The binder covers a largely helical surface of an LTXXQ domain protein from Pseudomonas. Arginine, lysine and histidine are plentiful there, interspersed with methionines and leucines. The binder itself is a 67-residue minibinder with three helices.

Target sequence: MRKILTAALLTLTLPTLAMAMPENGMRHGGEHAGGHHSRMLEHLDLSKEQHREIRKLMGEQMKSRHEITQRYLEKLPAAERKAMQDELKAARDKQHSAIRALLKPEQQKAFDEQLKKMQERHAERKAFKAWQAEQASKAE

Starting binder sequence: SLLAEFERILYDALEELEDQGVLQQYIEDVYNFGIWFMKDAMAQNNGELTEQDLQDFSDIMESLVAQ

In silico complex, binder last:
Amino acid sequence: MRKILTAALLTLTLPTLAMAMPENGMRHGGEHAGGHHSRMLEHLDLSKEQHREIRKLMGEQMKSRHEITQRYLEKLPAAERKAMQDELKAARDKQHSAIRALLKPEQQKAFDEQLKKMQERHAERKAFKAWQAEQASKAE
Amino acid sequence: SLLAEFERILYDALEELEDQGVLQQYIEDVYNFGIWFMKDAMAQNNGELTEQDLQDFSDIMESLVAQ
């Protein structure tokens, strides 16, 4: 069985703009990465330029948090880092299996087909990038 | 379309991070940031993305996947 990619699972929830969506149905997706500050900011009547700069600052803060977390995790022995990653993966896989079990059979089939397509897309992208890297090495 | 290009930029970044072996939480954070960015940018432009929004997003994604 192929590895279930976090990227593939996440992309199944990205809606198209061709359909209007209720805002209440989408609040959970924004609350962990920047949604807390976004709720505050809705009350400030910010300019377009302020919105643009805040989006940049939010990205920078997220990268900084990641780099800080990585620096401290790298102080752990490699075996302990691996064990942590394995536990987090197992917890994620358990949650996704439980979610899949709530789906109707036709929804399960659609879920599995979309996951397979995203995994194929990812494999094709990796193969293309490997080919590009080889061509660049030959041109040197 | 601009939305399709936005989605492509986001998906490419998520797949790159997956290949780097970063923490799953960072991948989820980048995804949630992308959704939030899209909503915030569209709210400022009558429900549509602009070319500037795509350029800004691409620059941020390149920074987030760097290293």

All structures and binding changes here are computed predictions, not measurements. Each variant is made from the template, meaning the best design so far.

## Variant 1: V22L/M42E

Q: Is V22L/M42E likely to make the binder stickier toward the target?

A: No, likely far less sticky. In a binder loop, Val22 and its leucine replacement both just graze target His66, while position 42 in helix 2 has no lasting contact either way. Yet the binder shifts, and its Asp12 loses target Arg125 as its Asp19 picks it up. The contacts do not show which mutation is responsible.

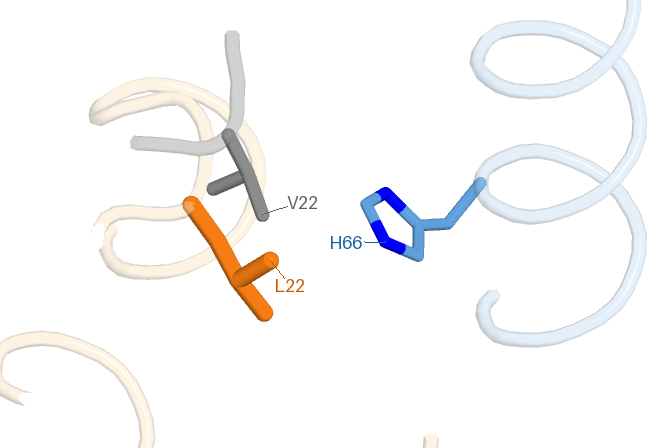
V22L is shown with target His66, with the old side chain gray, the new one orange and target residues blue. Here and below, any dashes link polar atoms that lie close in one sampled model; the text counts only contacts that most of the models share.

## Variant 2: E16D/F37Q

Q: True or false: E16D/F37Q is predicted to outperform the template in binding.

A: True, and it becomes the template. In helix 1, the shorter Asp16 keeps the salt bridges to target Arg125 and Lys129. In helix 2, Gln37 rests against target Arg55, as phenylalanine did. The binder resettles, bringing its Tyr26 onto target Met62 and its Ile60 onto target Arg55. That new fit may explain the gain, but neither mutation can be credited alone.

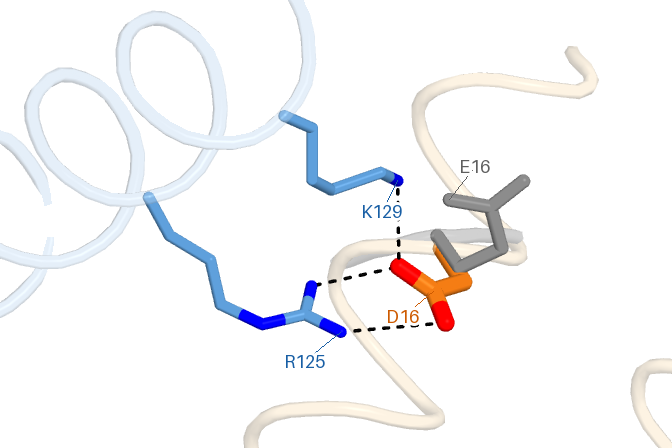
E16D is shown with target Arg125 and Lys129.

## Variant 3: D19N

Q: Is the D19N variant expected to bind worse than the template?

A: Yes, worse. Asp19 in helix 1 hydrogen-bonds to target His122 and forms a salt bridge with target Lys126. Asparagine, similar in size but neutral, only brushes them, which suggests that the negative charge matters here.

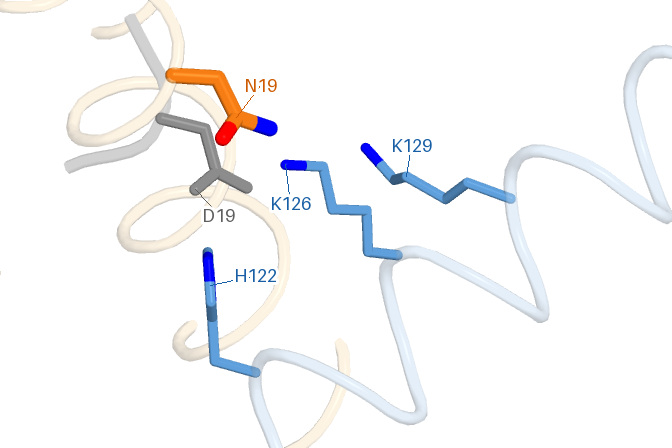
D19N is shown with target His122, Lys126 and Lys129.

## Variant 4: N32M

Q: Is N32M likely to make the binder stickier?

A: No, likely unchanged, so the template stays. Asn32 in helix 2 skims target Ala33, and methionine instead skims target Met26. Neither side chain seems engaged enough for its polarity to matter.

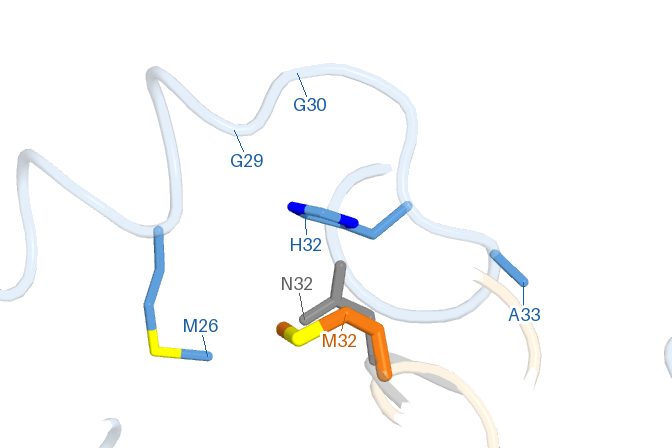
N32M is shown with target residues including Met26 and Ala33.

## Variant 5: E7R/A66S

Q: True or false: E7R/A66S is expected to bind better than the template.

A: False, it is expected to underperform. Position 7 in helix 1 has no stable contact before or after. In the binder's tail, Ser66 keeps a backbone hydrogen bond to target Lys63 and adds another hydrogen bond, but binder Asp19 loses its salt bridge to target Lys126. Added positive charge may suit this basic surface poorly, though E7R is not tested alone.

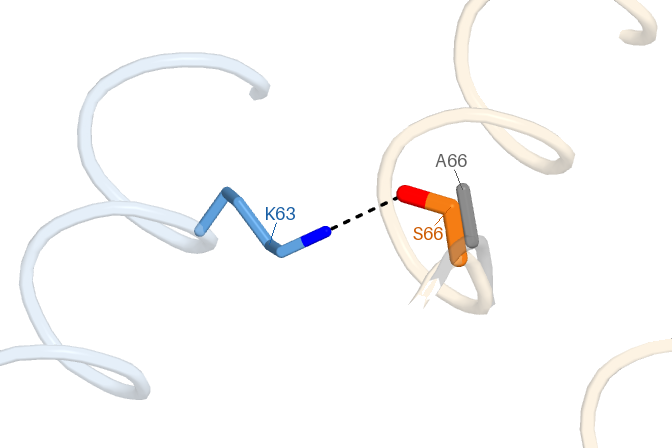
A66S is shown with target Lys63.

## Variant 6: R8K/K39Q

Q: Is R8K/K39Q predicted to bind worse than the template?

A: No, it is about equivalent, and is not kept. Position 8 in helix 1 stays positive and scarcely reaches target Arg121. In helix 2, Gln39 trades lysine's faint contacts with target Glu23 and Met26 for one with target Met19. Both positions appear peripheral.

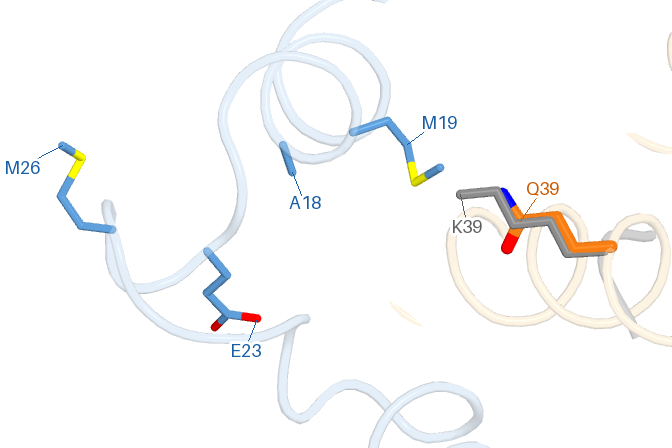
K39Q is shown with target Ala18, Met19, Glu23 and Met26.

## Variant 7: F6Y/K39R

Q: Is F6Y/K39R likely to make the binder stickier?

A: No, likely much the same, and the template stands. Neither aromatic ring at position 6 in helix 1 holds a target contact. Binder Arg39 keeps lysine's charge and only grazes target Met19, so these conservative mutations seem to have little to act on.

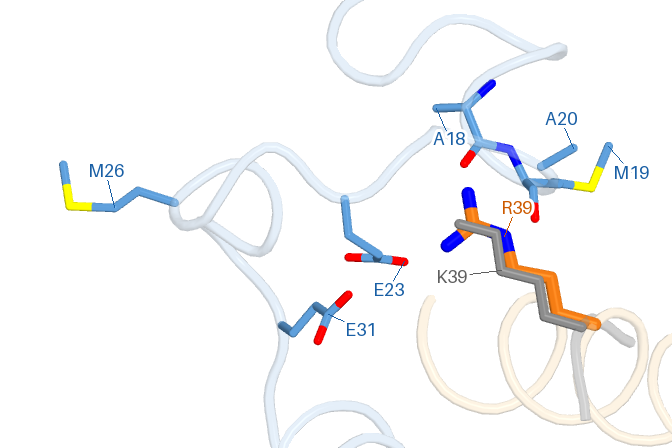
K39R is shown with target residues including Met19, Glu23 and Met26.

## Variant 8: Y11P/Y31L

Q: True or false: Y11P/Y31L is predicted to outperform the template.

A: False, it falls far short. Tyr11 in helix 1 lies against target Leu12, and Tyr31 in helix 2 against target Leu12 and Pro15. Neither replacement keeps these contacts, and the binder moves. Lost aromatic packing and proline's tendency to break helices are both plausible causes, which this pair cannot separate.

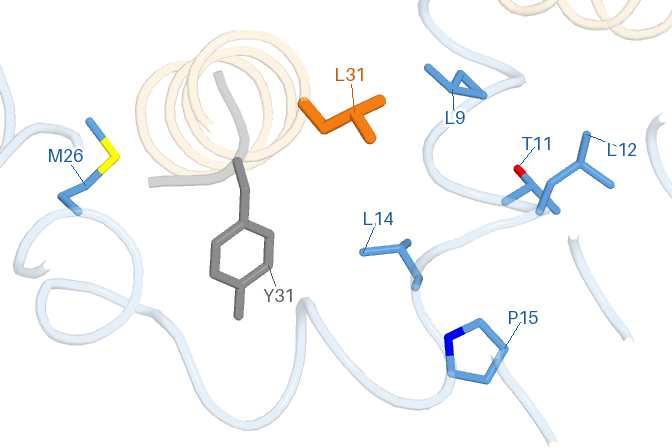
Y31L is shown with target residues including Leu12 and Pro15.

## Variant 9: E15F

Q: Is E15F expected to bind worse than the template?

A: No, it is expected to bind better, and becomes the template. Glu15 in helix 1 forms salt bridges with target Arg121 and Arg125 and touches target His122. Phenylalanine gives up the bridges but nestles against all three, plus target Met118. Arginine and histidine offer flat faces as well as polar groups, which probably explains why a ring suits this patch.

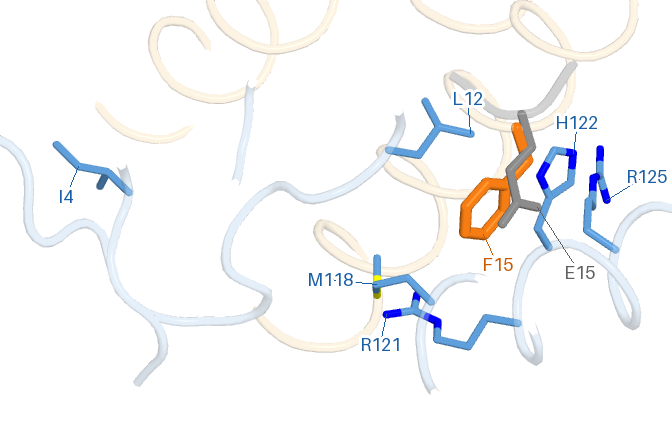
E15F is shown with target residues including Met118, Arg121, His122 and Arg125.

## Variant 10: D12T/D19N

Q: Is D12T/D19N likely to make the binder stickier?

A: No, likely far less sticky. In helix 1, Thr12 loses aspartate's salt bridge to target Arg125. Binder Asn19 gives up target His122 and Lys126, only skimming target Arg125 and Lys129 as the binder shifts. Removing two negative charges probably loosens the helix's hold on this basic stretch.

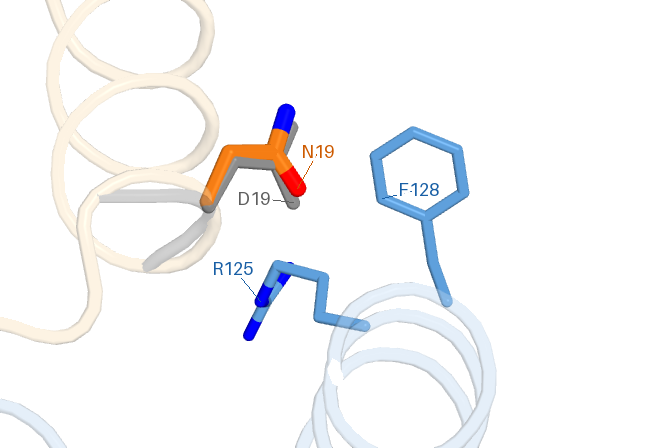
D19N is shown with target Arg125 and Phe128, with the old binder overlaid on the new pose.

## Variant 11: Y26T/I35M

Q: True or false: Y26T/I35M is predicted to bind better than the template.

A: False, it is predicted to underperform. Tyr26 in helix 2 spans target Met62 and His66. The smaller threonine hydrogen-bonds to that histidine but loses the methionine, and the binder shifts. Position 35 in the same helix has no lasting contact either way, making the lost ring the likelier, though unproven, cause.

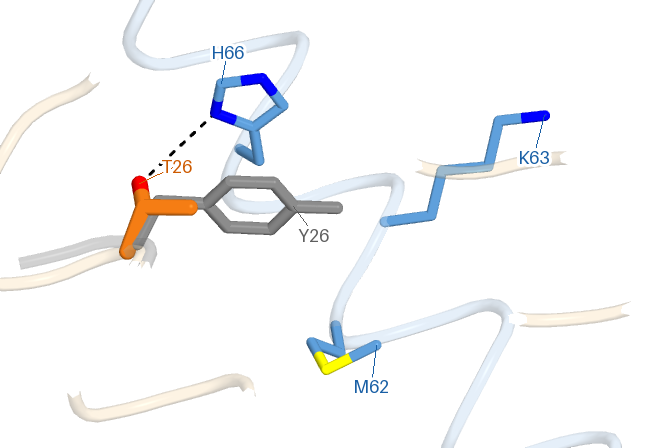
Y26T is shown with target Met62, Lys63 and His66.

## Variant 12: E18R/D19N

Q: Is E18R/D19N modelled as binding worse than the template?

A: Yes, far worse. Glu18 in helix 1 leans on target His122, whereas Arg18 in the repositioned binder lies near target Arg92. Binder Asn19 still touches target His122 but lacks aspartate's hydrogen bond. Repulsion between the arginines may compound the penalty seen earlier for D19N alone.

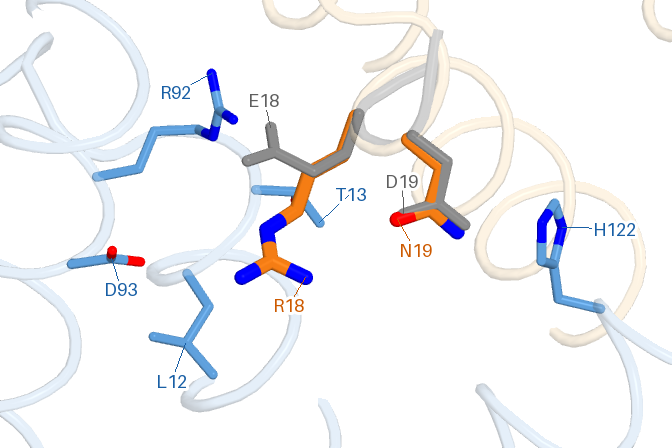
E18R/D19N is shown with target residues including Arg92 and His122, with the old binder overlaid on the new pose.

## Variant 13: K39N

Q: Is K39N likely to make the binder stickier?

A: No, likely unchanged, so lysine stays. In this template, Lys39 in helix 2 rests on target Met19. Asparagine drops that contact at no evident cost, suggesting that it contributes little.

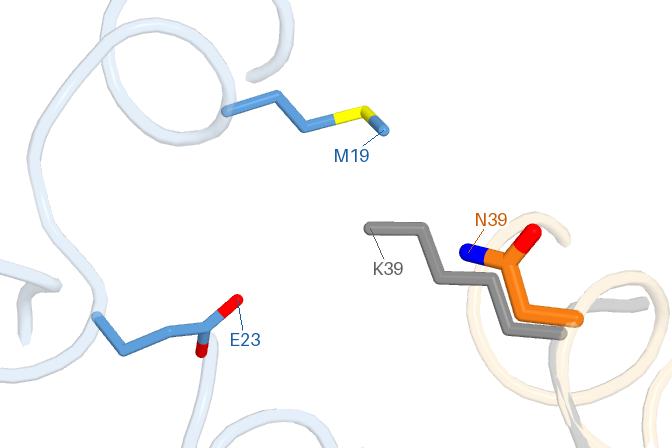
K39N is shown with target Met19 and Glu23.

## Variant 14: Y11S

Q: True or false: Y11S is expected to outperform the template.

A: False, it is expected to bind worse. Tyr11 in helix 1 now lies against target Met118 and Arg121. Serine hydrogen-bonds to that arginine and touches target Thr11, but binder Phe15 loses target Arg121 and Arg125. The tyrosine may help seat the phenylalanine one helical turn away.

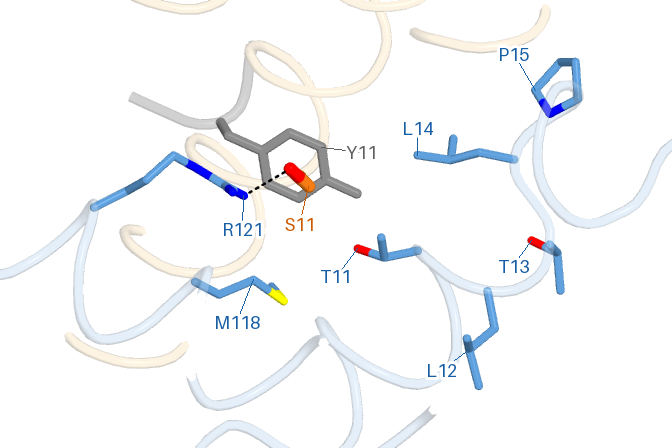
Y11S is shown with target residues including Thr11, Met118 and Arg121.

## Variant 15: L64D

Q: Is L64D predicted to bind worse than the template?

A: Yes, far worse. Leu64 in helix 3 fits against target Gly59, Met62 and Lys63, while aspartate merely brushes the lysine. The binder shifts, and its Tyr11 and Phe15 lose contacts too. Despite the nearby positive charge, this spot appears to need a hydrophobic side chain.

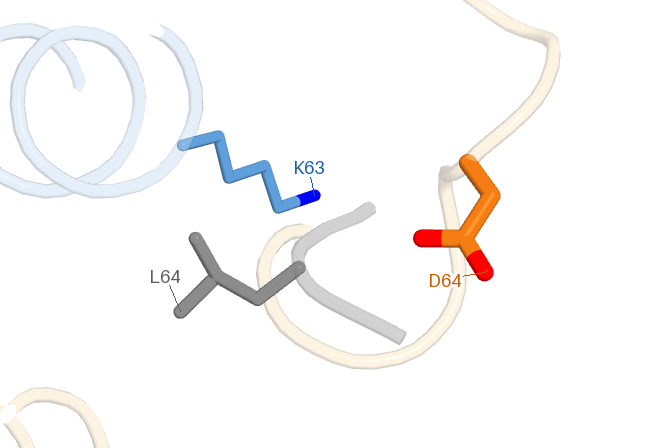
L64D is shown with target Lys63, with the old binder overlaid on the new pose.

## Variant 16: F15D/K39E

Q: Is F15D/K39E likely to make the binder stickier?

A: No, likely less sticky. In helix 1, Asp15 forms a salt bridge with target Arg121 and still touches target His122 and Arg125, but loses the ring's contact with target Met118. In helix 2, Glu39 loses target Met19, and the binder shifts. Since position 39 tolerates other mutations, losing the ring is the likelier cause, although the charge reversal could contribute.

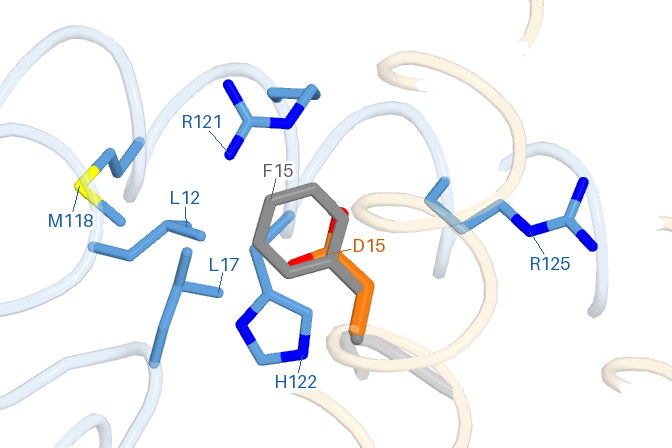
F15D is shown with target residues including Met118, Arg121, His122 and Arg125.

## What the target wants

The best design overall carries E15F/E16D/F37Q. It is predicted to bind better than the starting design, and its interface is modelled with confidence.

Final binder sequence: SLLAEFERILYDALFDLEDQGVLQQYIEDVYNFGIWQMKDAMAQNNGELTEQDLQDFSDIMESLVAQ

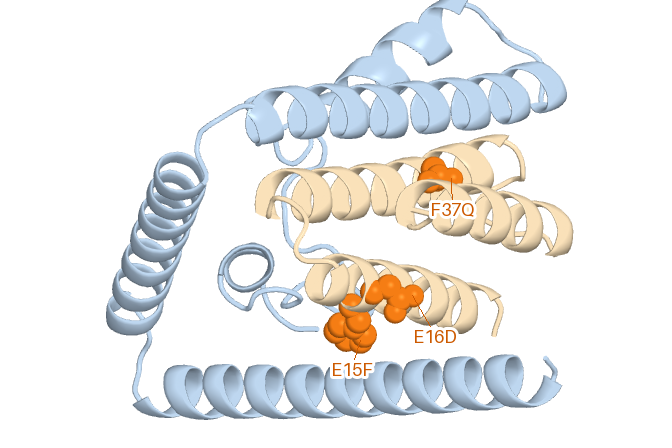
The final complex shows the target in pale blue and the binder in pale orange, with the E15F/E16D/F37Q side chains as orange spheres.

On binder helix 1, the predictions favor aromatic rings flanked by acids. Binder Tyr11 and Phe15 cover the patch around target Met118 and Arg121, while binder Asp19 engages target His122 and Lys126. Acids at binder positions 12, 16 and 18 also seem to suit this stretch, though their evidence comes only from paired mutations.

Around target Met62, the predictions favor hydrophobic bulk, most clearly binder Leu64 and probably binder Tyr26. Binder positions 6, 8, 32 and 39 appear more forgiving.

The mutations to avoid are those that neutralize the helix 1 acids, put arginine or proline into that helix, shrink the contacting rings or place an acid at binder position 64. Although this surface is basic, the predictions favor packing over an extra negative charge at binder positions 15 and 64.